Mutating a minibinder against a TACK group ferredoxin

A histidine on one of the target's loops sat in the middle of this binding site, with a leucine-rich helical surface beside it and a tryptophan farther out. The target was a ferredoxin from the TACK group of archaea, and the binder was a 68-residue minibinder that met it mainly with its second and third helices. Nothing was tested at the bench, so all the structures and binding effects here were computed predictions.

Target sequence: MAISVDIKACSGCGTCELVCALKHFGVHNPRKSAIRIMPPTSDRPWNVPVVCRQCAKPKCAEECPVNAIYKAEGGVVLVDQESCIGCRACAEACPFGAIFFHPEVLSPIKCDLCGGEPECVKWCPTGALSLKNPLALGDEARQRTARAMTGVLR

Starting binder: PSEEELHERAEEVFREARERLGAGGMSRTSEPIMYLRRMVIVEVLHNPDLSREDVVRVVVRDFRDYRQ

Predicted structure:
């Protein structure tokens, strides 16, 4: 299971950042959130929610020098905070940029699906976020790519 | 509580929080102030039974954490 992102539906409101930080750290600080909204730029005029994709072969786990990152039963990628040394190798290894750090937090800030009931999905006002099977996420990405290549954008 | 009551409560909390933070001179459309408003909305909806004073205290604390 992983958080699916419908970029076209995202308003950029940032509610997901606040509820994520609240759930995991007890504060509304978006800089302690495991999901981050990348705002529009001149070259990319839409909002992009960035969140861990719960990879089948997670590069973050492969690059962790102390093996603190592992894929649990059910497919969620987790961090053993007691083993973590704070080296940030996982953040550099993530091809999606979906692992974050905060000066007050030693271990990486990465989506853990909230134990199966993700707050970001519950609170998203437009329904841009949903909890889906990782194989379905791959299919969605391929379908979007195919549509873009045919010139049919929706 | 009605949707209108929640909006009114959120606006009262937001105004008081800005005052306590000394942020009355910042534009309501600046990114930090937009996040403050969002913090207020989330807390009012998440903890509807908290007093206005308690909600203000929480969001002021959290906004300062965000800004440091």
């Amino acid at each position: 299971m992983a958080i699916s992102v419908d970029i076209k539906a995202c308003s950029g409101c940032g509610t997901c950042e606040l509820v994520c930080a609240l759930k995991h750290f007890g504060v509304h600080n978006p800089r302690k959130s495991a999901i981050r909204i990348m705002p529009p730029t001149s070259d990319r005029p839409w909002n992009v929610p960035v969140v861990c994709r719960q990879c089948a072969k997670p590069k973050c786990a492969e690059e962790c020098p102390v093996n603190a990152i592992y894929k649990a039963e059910g497919g969620v990628v987790l961090v053993d905070q007691e083993s973590c040394i704070g080296c940030r190798a996982c953040a550099e290894a993530c091809p999606f940029g979906a692992i974050f750090f905060h000066p007050e937090v030693l271990s990486p800030i990465k989506c853990d699906l909230c134990g199966g009931e993700p707050e970001c999905v519950k609170w998203c006002p437009t329904g841009a976020l949903s909890l889906k099977n990782p194989l379905a996420l791959g299919d969605e990405a391929r379908q979007r790519t195919a549509r873009a290549m045919t010139g049919v954008l929706r | 509580p009605s949707e209108e009551e929640l909006h009114e409560r959120a606006e009262e909390v937001f105004r008081e929080a800005r005052e306590r933070l000394g942020a009355g001179g910042m534009s309501r459309t600046s990114e930090p102030i937009m996040y403050l408003r969002r913090m207020v909305i989330v807390e009012v909806l998440h903890n509807p039974d908290l007093s206005r004073e308690d909600v203000v205290r929480v969001v002021v604390r959290d906004f300062r954490d965000y800004r440091q």

Each step mutated the current lead, meaning the best design up to that point, and was compared with it.

Step 1. D65N changed the binder's Asp65, on helix 3, which hydrogen-bonded to the target's Asn29 and formed a salt bridge with Lys32, while lying near the like-charged Glu104. Against the current lead, the variant's predicted hold was looser, and it was dropped. Its placement on the target was too uncertain to read contacts from. Presumably the attraction to Lys32 was worth more than any relief from Glu104.

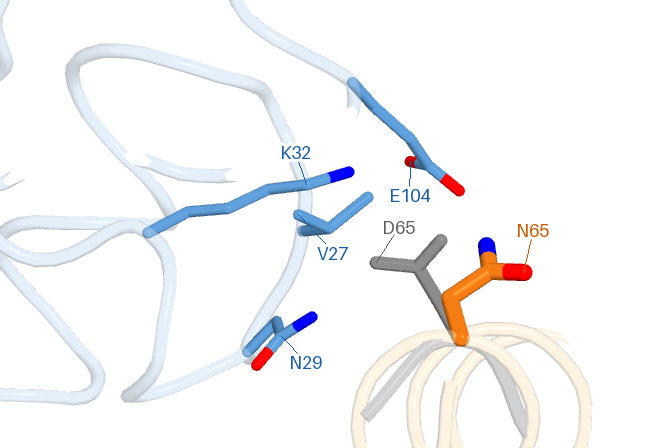
D65N with the target's Asn29, Lys32 and Glu104; in the close-ups the old side chain is gray, the new one orange and target residues blue. These views use one predicted model apiece and draw its polar contacts as dashes; some don't hold up in repeat predictions, and the text doesn't count them.

Step 2. R38Y replaced the binder's Arg38, on helix 2, which lay against the target's Cys13 and hydrogen-bonded to its backbone. The modelled complex was tighter, and this became the current lead. Tyr38 kept the Cys13 contact without the hydrogen bond. The binder's Tyr35 and Val42 gained packing with Glu17 and Trp123 respectively, while His46 lost Leu22 and Arg61 lost its bond to Gly26. An uncharged residue may have suited this edge better, though the neighbors' shifts could also have contributed.

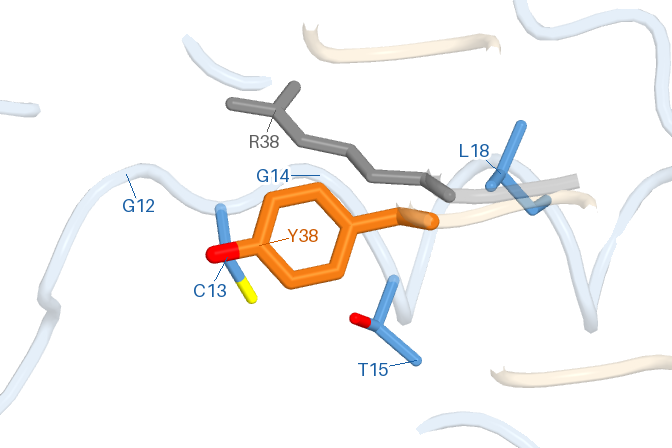
R38Y beside the target's Cys13, Gly14 and Thr15.

Step 3. Y35H altered the binder's Tyr35, on helix 2, which hydrogen-bonded to the target's Glu17 and rested against Glu17, Leu18 and Pro30. Predicted affinity fell sharply, so the tyrosine stayed. No dependable binding mode emerged. Histidine's smaller, more polar ring probably could not cover the same surface.

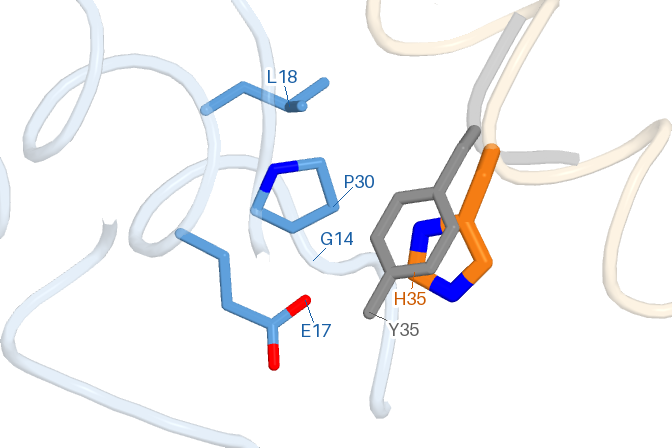
Y35H among the target's Glu17, Leu18 and Pro30.

Step 4. M39H, L45T and Q68M went in together. On helix 2, the binder's Met39 had touched the target's Leu18 and His28, and Leu45 had touched Trp123; the terminal Gln68 had hydrogen-bonded to Glu104. The complex was computed to be much less stable, and the set was discarded. Its geometry was unresolved. Making two hydrophobic contact residues polar was a plausible cause, but no single mutation could be blamed.

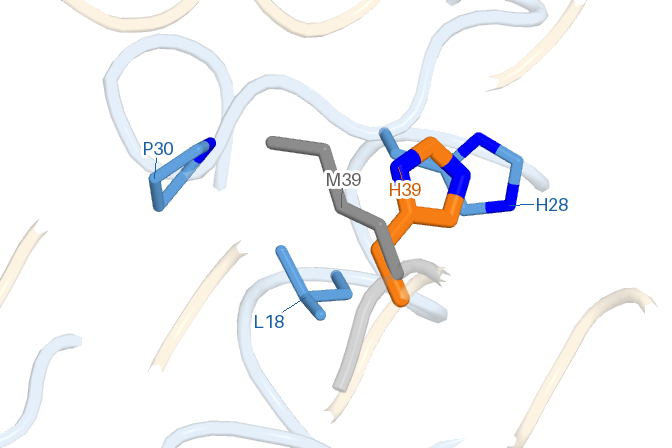
M39H near the target's Leu18, His28 and Pro30.

Step 5. D62W swapped out the binder's Asp62, on helix 3, which nestled against the target's Val27 and His28 and hydrogen-bonded to both the backbone and side chain of His28. Basically, it pushed predicted binding far downward and was not kept. The binder had no reliable position on the target. An indole cannot accept hydrogen bonds as a carboxylate does, and its bulk probably crowded the loop.

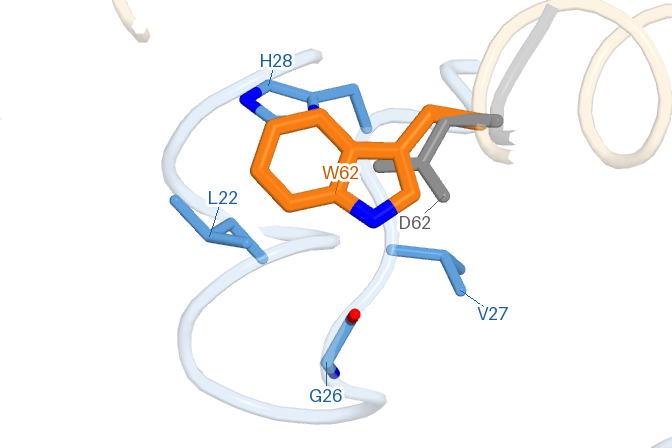
D62W at the target's Gly26, Val27 and His28.

Step 6. Y66L changed the binder's Tyr66, on helix 3, whose ring lay along the target's Asn29, Pro30 and Arg31. The variant's modelled grip was far looser than the current lead's, so Tyr66 remained. With no trustworthy structure to inspect, my guess was that a short, branched side chain without a polar tip could not span this loop as tyrosine did.

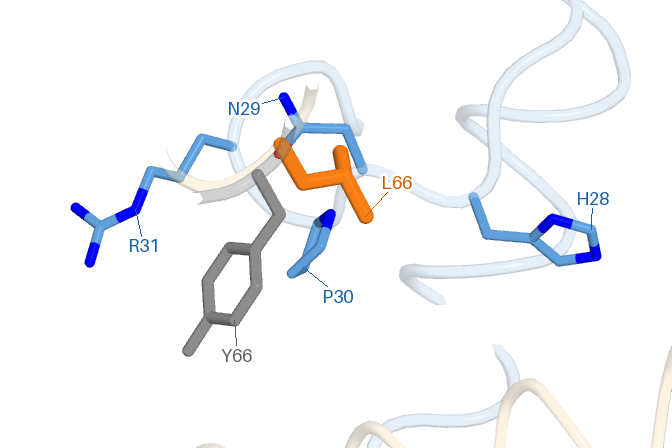
Y66L alongside the target's Asn29, Pro30 and Arg31.

Step 7. E43H replaced the binder's Glu43, on helix 2, which touched and hydrogen-bonded to the target's His28. The predicted complex was much weaker, and the mutation was rejected. How the variant docked was unclear. A carboxylate is a good acceptor for a histidine NH, and a second imidazole probably offered neither the right charge nor the right geometry.

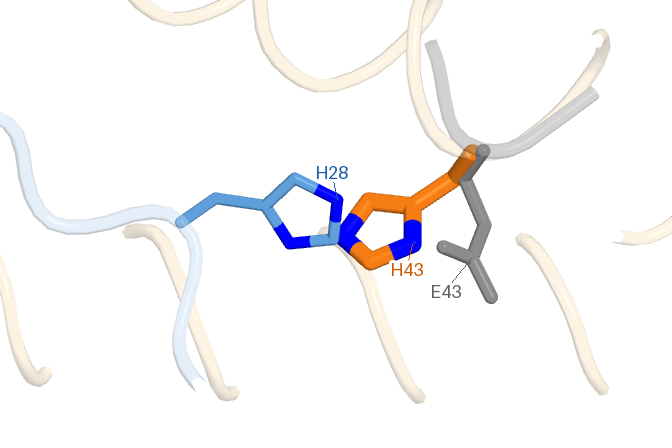
E43H opposite the target's His28.

Step 8. Y35W, V58T and R61A were combined. The binder's Tyr35 had bonded to the target's Glu17 and covered Leu18 and Pro30, while on helix 3 Val58 only grazed His28 and Arg61 only grazed Gly26. Together they greatly decreased the computed affinity and were dropped. No clear arrangement of the complex came out. Tyr35 had the most contact to lose, but the helix 3 mutations could also have disturbed the binder itself, so the cause stayed open.

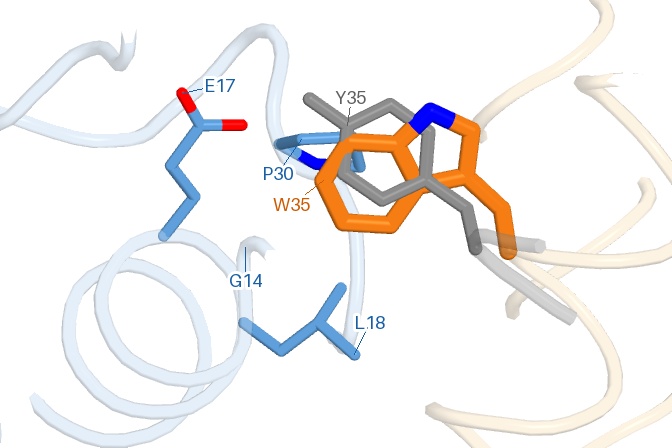
Y35W with the target's Gly14, Glu17, Leu18 and Pro30.

Step 9. Q68E put a charge on the binder's last side chain, which had hydrogen-bonded to the target's Glu104. The complex was predicted to be less stable, and the current lead stood. Glu68 lost that bond and merely brushed His102. The binder's Arg61 and Tyr66 gained hydrogen bonds to Gly26 and Arg31 respectively, while Tyr35 lost its packing with Glu17. Repulsion from Glu104 was the likeliest explanation.

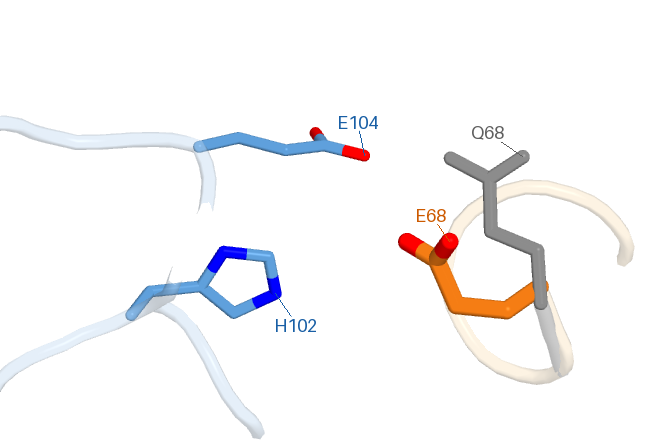
Q68E near the target's His102 and Glu104.

Step 10. Y35K exchanged the binder's Tyr35, the ring over the target's Glu17, Leu18 and Pro30, for lysine. It drove expected binding steeply downward and was discarded. The model gave no credible docking. Lysine could in principle have paired with Glu17, but a thin, flexible chain was probably a poor substitute for a broad aromatic face.

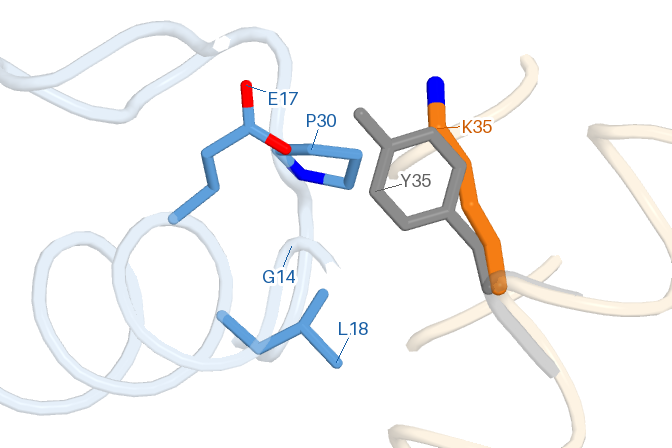
Y35K facing the target's Glu17, Leu18 and Pro30.

Step 11. L45F, H46K and R57Q came as a set. The binder's Leu45 and His46, on helix 2, both touched the target's Trp123, whereas Arg57, on helix 3, had no lasting target contact. The variant's predicted hold was far firmer, and it became the current lead with all three mutations. Phe45 lay against Trp123, and Lys46 ran along Leu22 and Trp123 and formed a salt bridge with Glu119. Gln57 stayed clear of the target, and Arg61 regained its bond to the Gly26 backbone. Lysine's greasy stem and charged tip looked well matched to this corner, although its contribution was not isolated.

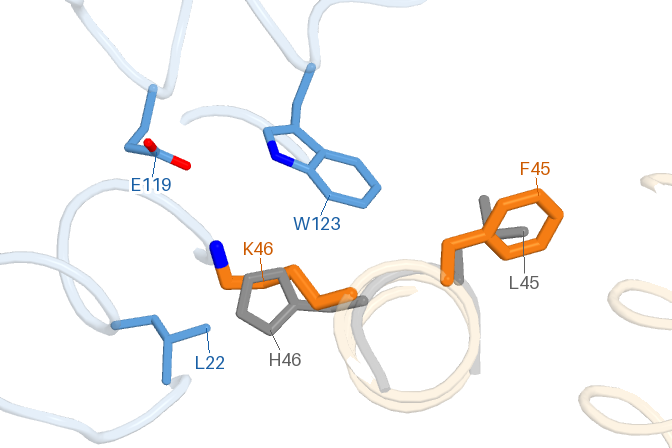
H46K and L45F with the target's Leu22, Glu119 and Trp123.

Step 12. Y38V, K46W and D62S changed three binder contacts: Tyr38 with the target's Cys13, Lys46 with Leu22, Trp123 and Glu119, and Asp62 with Val27 and His28. The modelled complex was far weaker, and none of them was kept. The new contacts could not be established. Giving up both the salt bridge and the carboxylate at His28 may have done it, but the effects were inseparable.

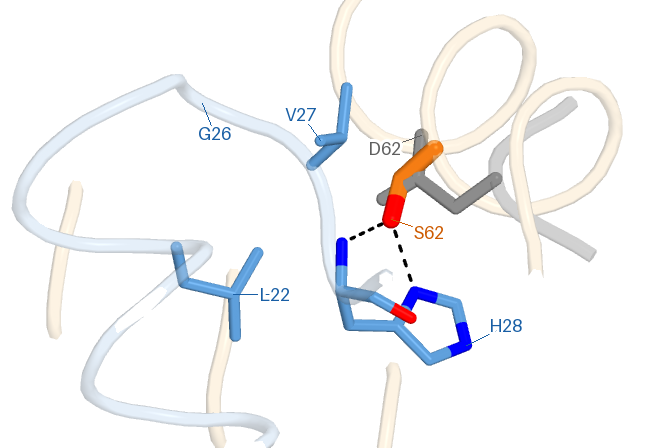
D62S beside the target's Gly26, Val27 and His28.

Step 13. Y66F removed just the hydroxyl from the binder's Tyr66, which lay along the target's Asn29, Pro30 and Arg31. Predicted affinity dropped heavily, so tyrosine stayed. Phe66 retained only Pro30. The binder's Asp65 lost its backbone hydrogen bond to Asn29 and its salt bridge with Lys32, and Arg61 let go of Gly26, while Tyr35 picked up Gly14. Taken with Y66L, this suggested that the whole phenol helped seat helix 3, although the hydroxyl had no identified hydrogen bond of its own.

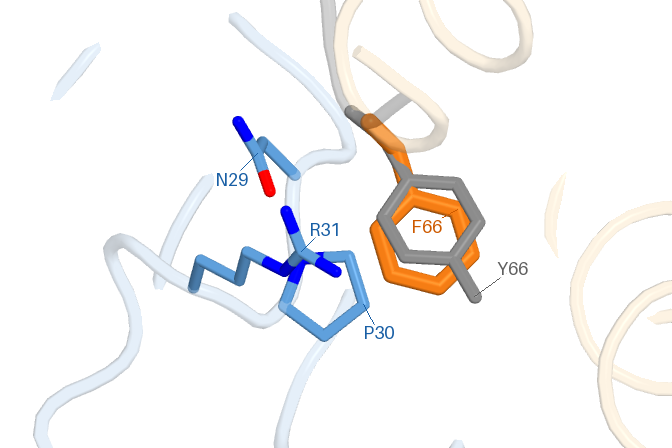
Y66F against the target's Asn29, Pro30 and Arg31.

Step 14. Y38Q replaced the binder's Tyr38, which leaned on the target's Cys13. The complex was computed to be more stable, and the variant took over as the current lead. Gln38 hydrogen-bonded to Thr15 and lay against Leu18. The binder's Val42 also gained Leu18, while Tyr35 lost it, and Val42 and Phe45 drew back from Trp123. A neutral amide that could bond to Thr15 while its stem covered Leu18 apparently fitted better than a ring at Cys13.

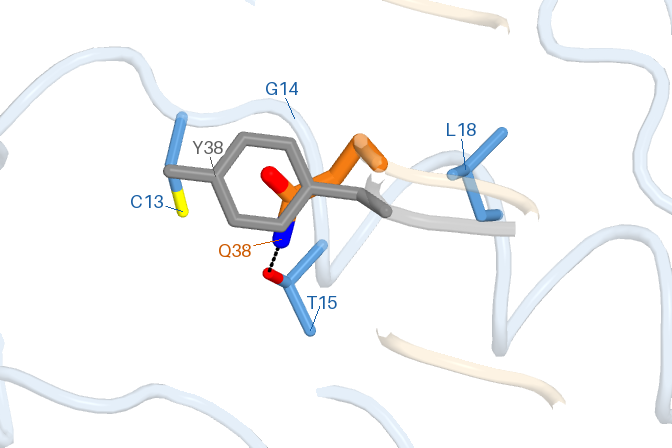
Y38Q with the target's Cys13, Thr15 and Leu18.

Step 15. M39T shortened the binder's Met39, which bridged the target's Leu18 and His28. It sent predicted binding a long way down and was dropped. Thr39 reached only His28. The binder's Tyr35 shifted onto Leu18 and His28, bonding to the latter's backbone and abandoning Glu17. The long hydrophobic methionine had probably filled a space that the tyrosine could cover only by giving up its own partner.

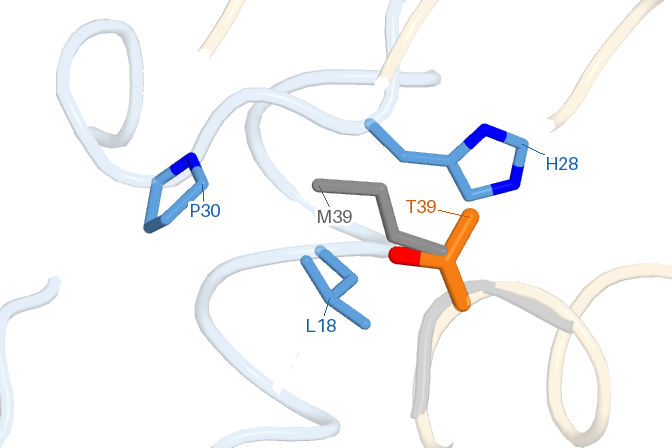
M39T near the target's Leu18, His28 and Pro30.

Step 16. E43Q neutralized the binder's Glu43, a hydrogen-bond partner of the target's His28. Compared with the current lead, the variant was expected to hold less firmly, so glutamate was retained. Gln43 still touched His28 but no longer bonded to it, and the binder's Gln38 and Val42 both lost Leu18. Since the shape had hardly changed, this pointed to the carboxylate itself, in keeping with E43H.

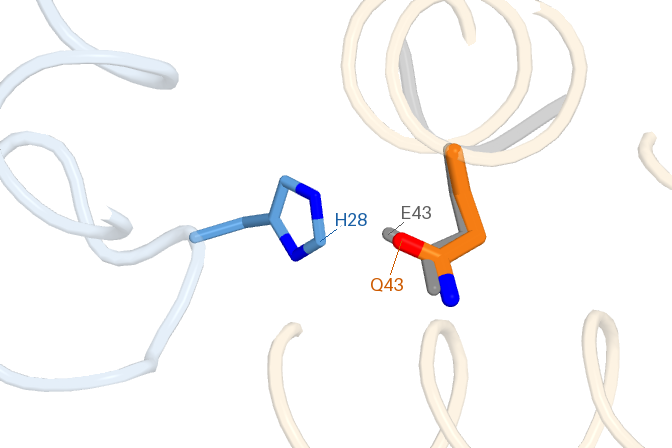
E43Q next to the target's His28.

Step 17. V42F enlarged the binder's Val42, on helix 2, which sat against the target's Leu18 and His28. The predicted complex was much weaker, and valine stayed. Phe42 contacted Val19 and Trp123 instead, and the binder's Lys46 lost both Leu22 and its salt bridge with Glu119. The ring was probably too big for the valine's niche and got in the way of the lysine one turn along.

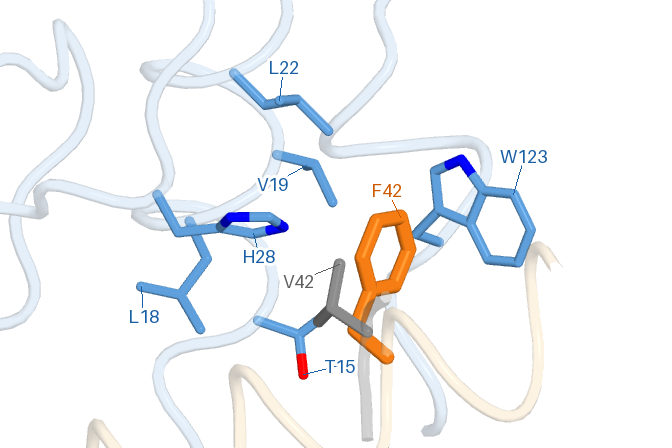
V42F among the target's Leu18, Val19, Leu22, His28 and Trp123.

Step 18. E31K, K46E and Q68L were made together. The binder's Glu31, on helix 2, had no persistent target contact, Lys46 engaged the target's Leu22, Trp123 and Glu119, and Gln68 by now only skimmed Glu104. Computed affinity decreased greatly, and the set was rejected. Lys31 just reached Gly12, Leu68 made no lasting contact, and Glu46 kept Trp123 but paired with Lys122, leaving Leu22 and Glu119. The binder's Gln38 and Val42 lost Leu18, and Val42 traded His28 for Trp123, while Tyr35 gained Gly14 and Leu18. The charge reversal at 46 may have pulled helix 2 out of place, though the other mutations could not be cleared.

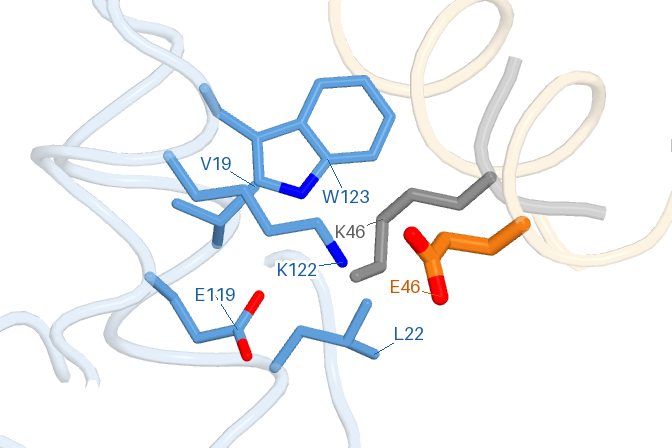
K46E with the target's Leu22, Glu119, Lys122 and Trp123.

Step 19. Y35W, Q38R and F45W all fell on helix 2. The binder's Tyr35 had bonded to the target's Glu17 and touched Pro30, Gln38 had engaged Thr15 and Leu18, and Phe45 had only light contact with Trp123. The modelled complex was about equally stable, so the current lead was kept. Trp35 spread over Gly14, Glu17, Leu18 and Pro30 without the hydrogen bond, Arg38 returned to Cys13 and its backbone, and Trp45 remained marginal. The binder's Val42 gained Thr15, and Tyr66 lost Asn29. Gains and losses may have cancelled, but tryptophan at 35 was evidently tolerable in this company, so step 8 did not rule it out.

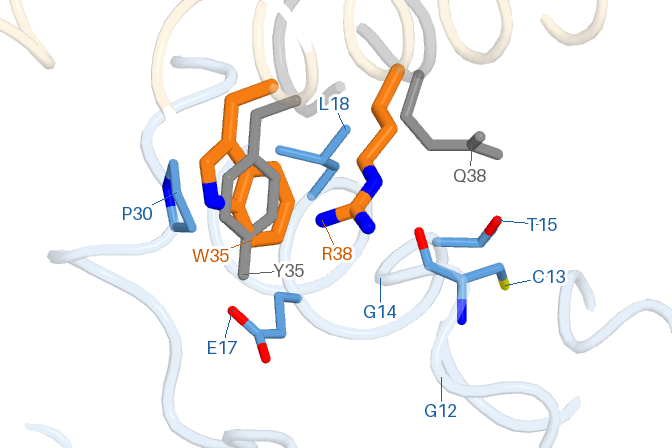
Y35W and Q38R with the target's Cys13, Gly14, Glu17, Leu18 and Pro30.

The best design overall came from step 14 and carried R38Q, L45F, H46K and R57Q. It was predicted to bind far better than the starting design, with a well-defined modelled interface.

Final binder: PSEEELHERAEEVFREARERLGAGGMSRTSEPIMYLRQMVIVEVFKNPDLSREDVVQVVVRDFRDYRQ

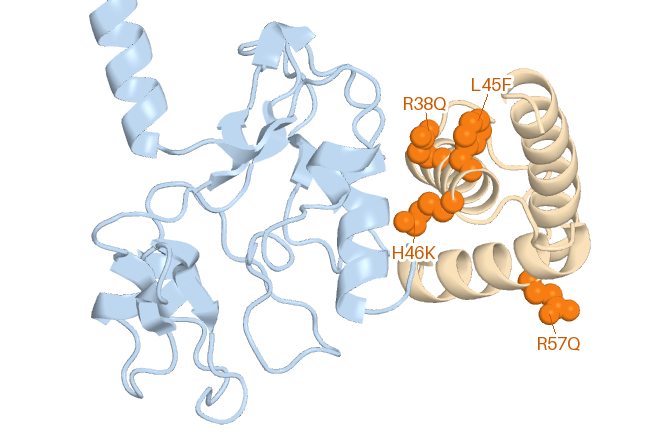
The whole final complex, with the target pale blue, the binder pale orange and the side chains that differ from the start as orange spheres.

The predictions favored a binder that surrounded the target's His28, with carboxylates at binder positions 43 and 62 for hydrogen bonding, and a long hydrophobic Met39 and compact Val42 between His28 and Leu18. They favored a large aromatic at 35 over the target's Glu17 and Pro30, with tyrosine best supported, and a neutral glutamine at 38 for Thr15. Along the target's Asn29 to Lys32 stretch, they preferred aspartate at binder position 65 and specifically tyrosine at 66. At the other end, Lys46 suited the target's Leu22, Trp123 and Glu119, though it arrived together with Phe45 and Gln57 and was never tested alone. On the same evidence, the things to avoid in the binder were replacing the acids at 43, 62 or 65, adding bulk at 42, shortening 39, trimming the tyrosine at 66, putting histidine or lysine at 35, and placing an acidic side chain at 68 beside the target's Glu104.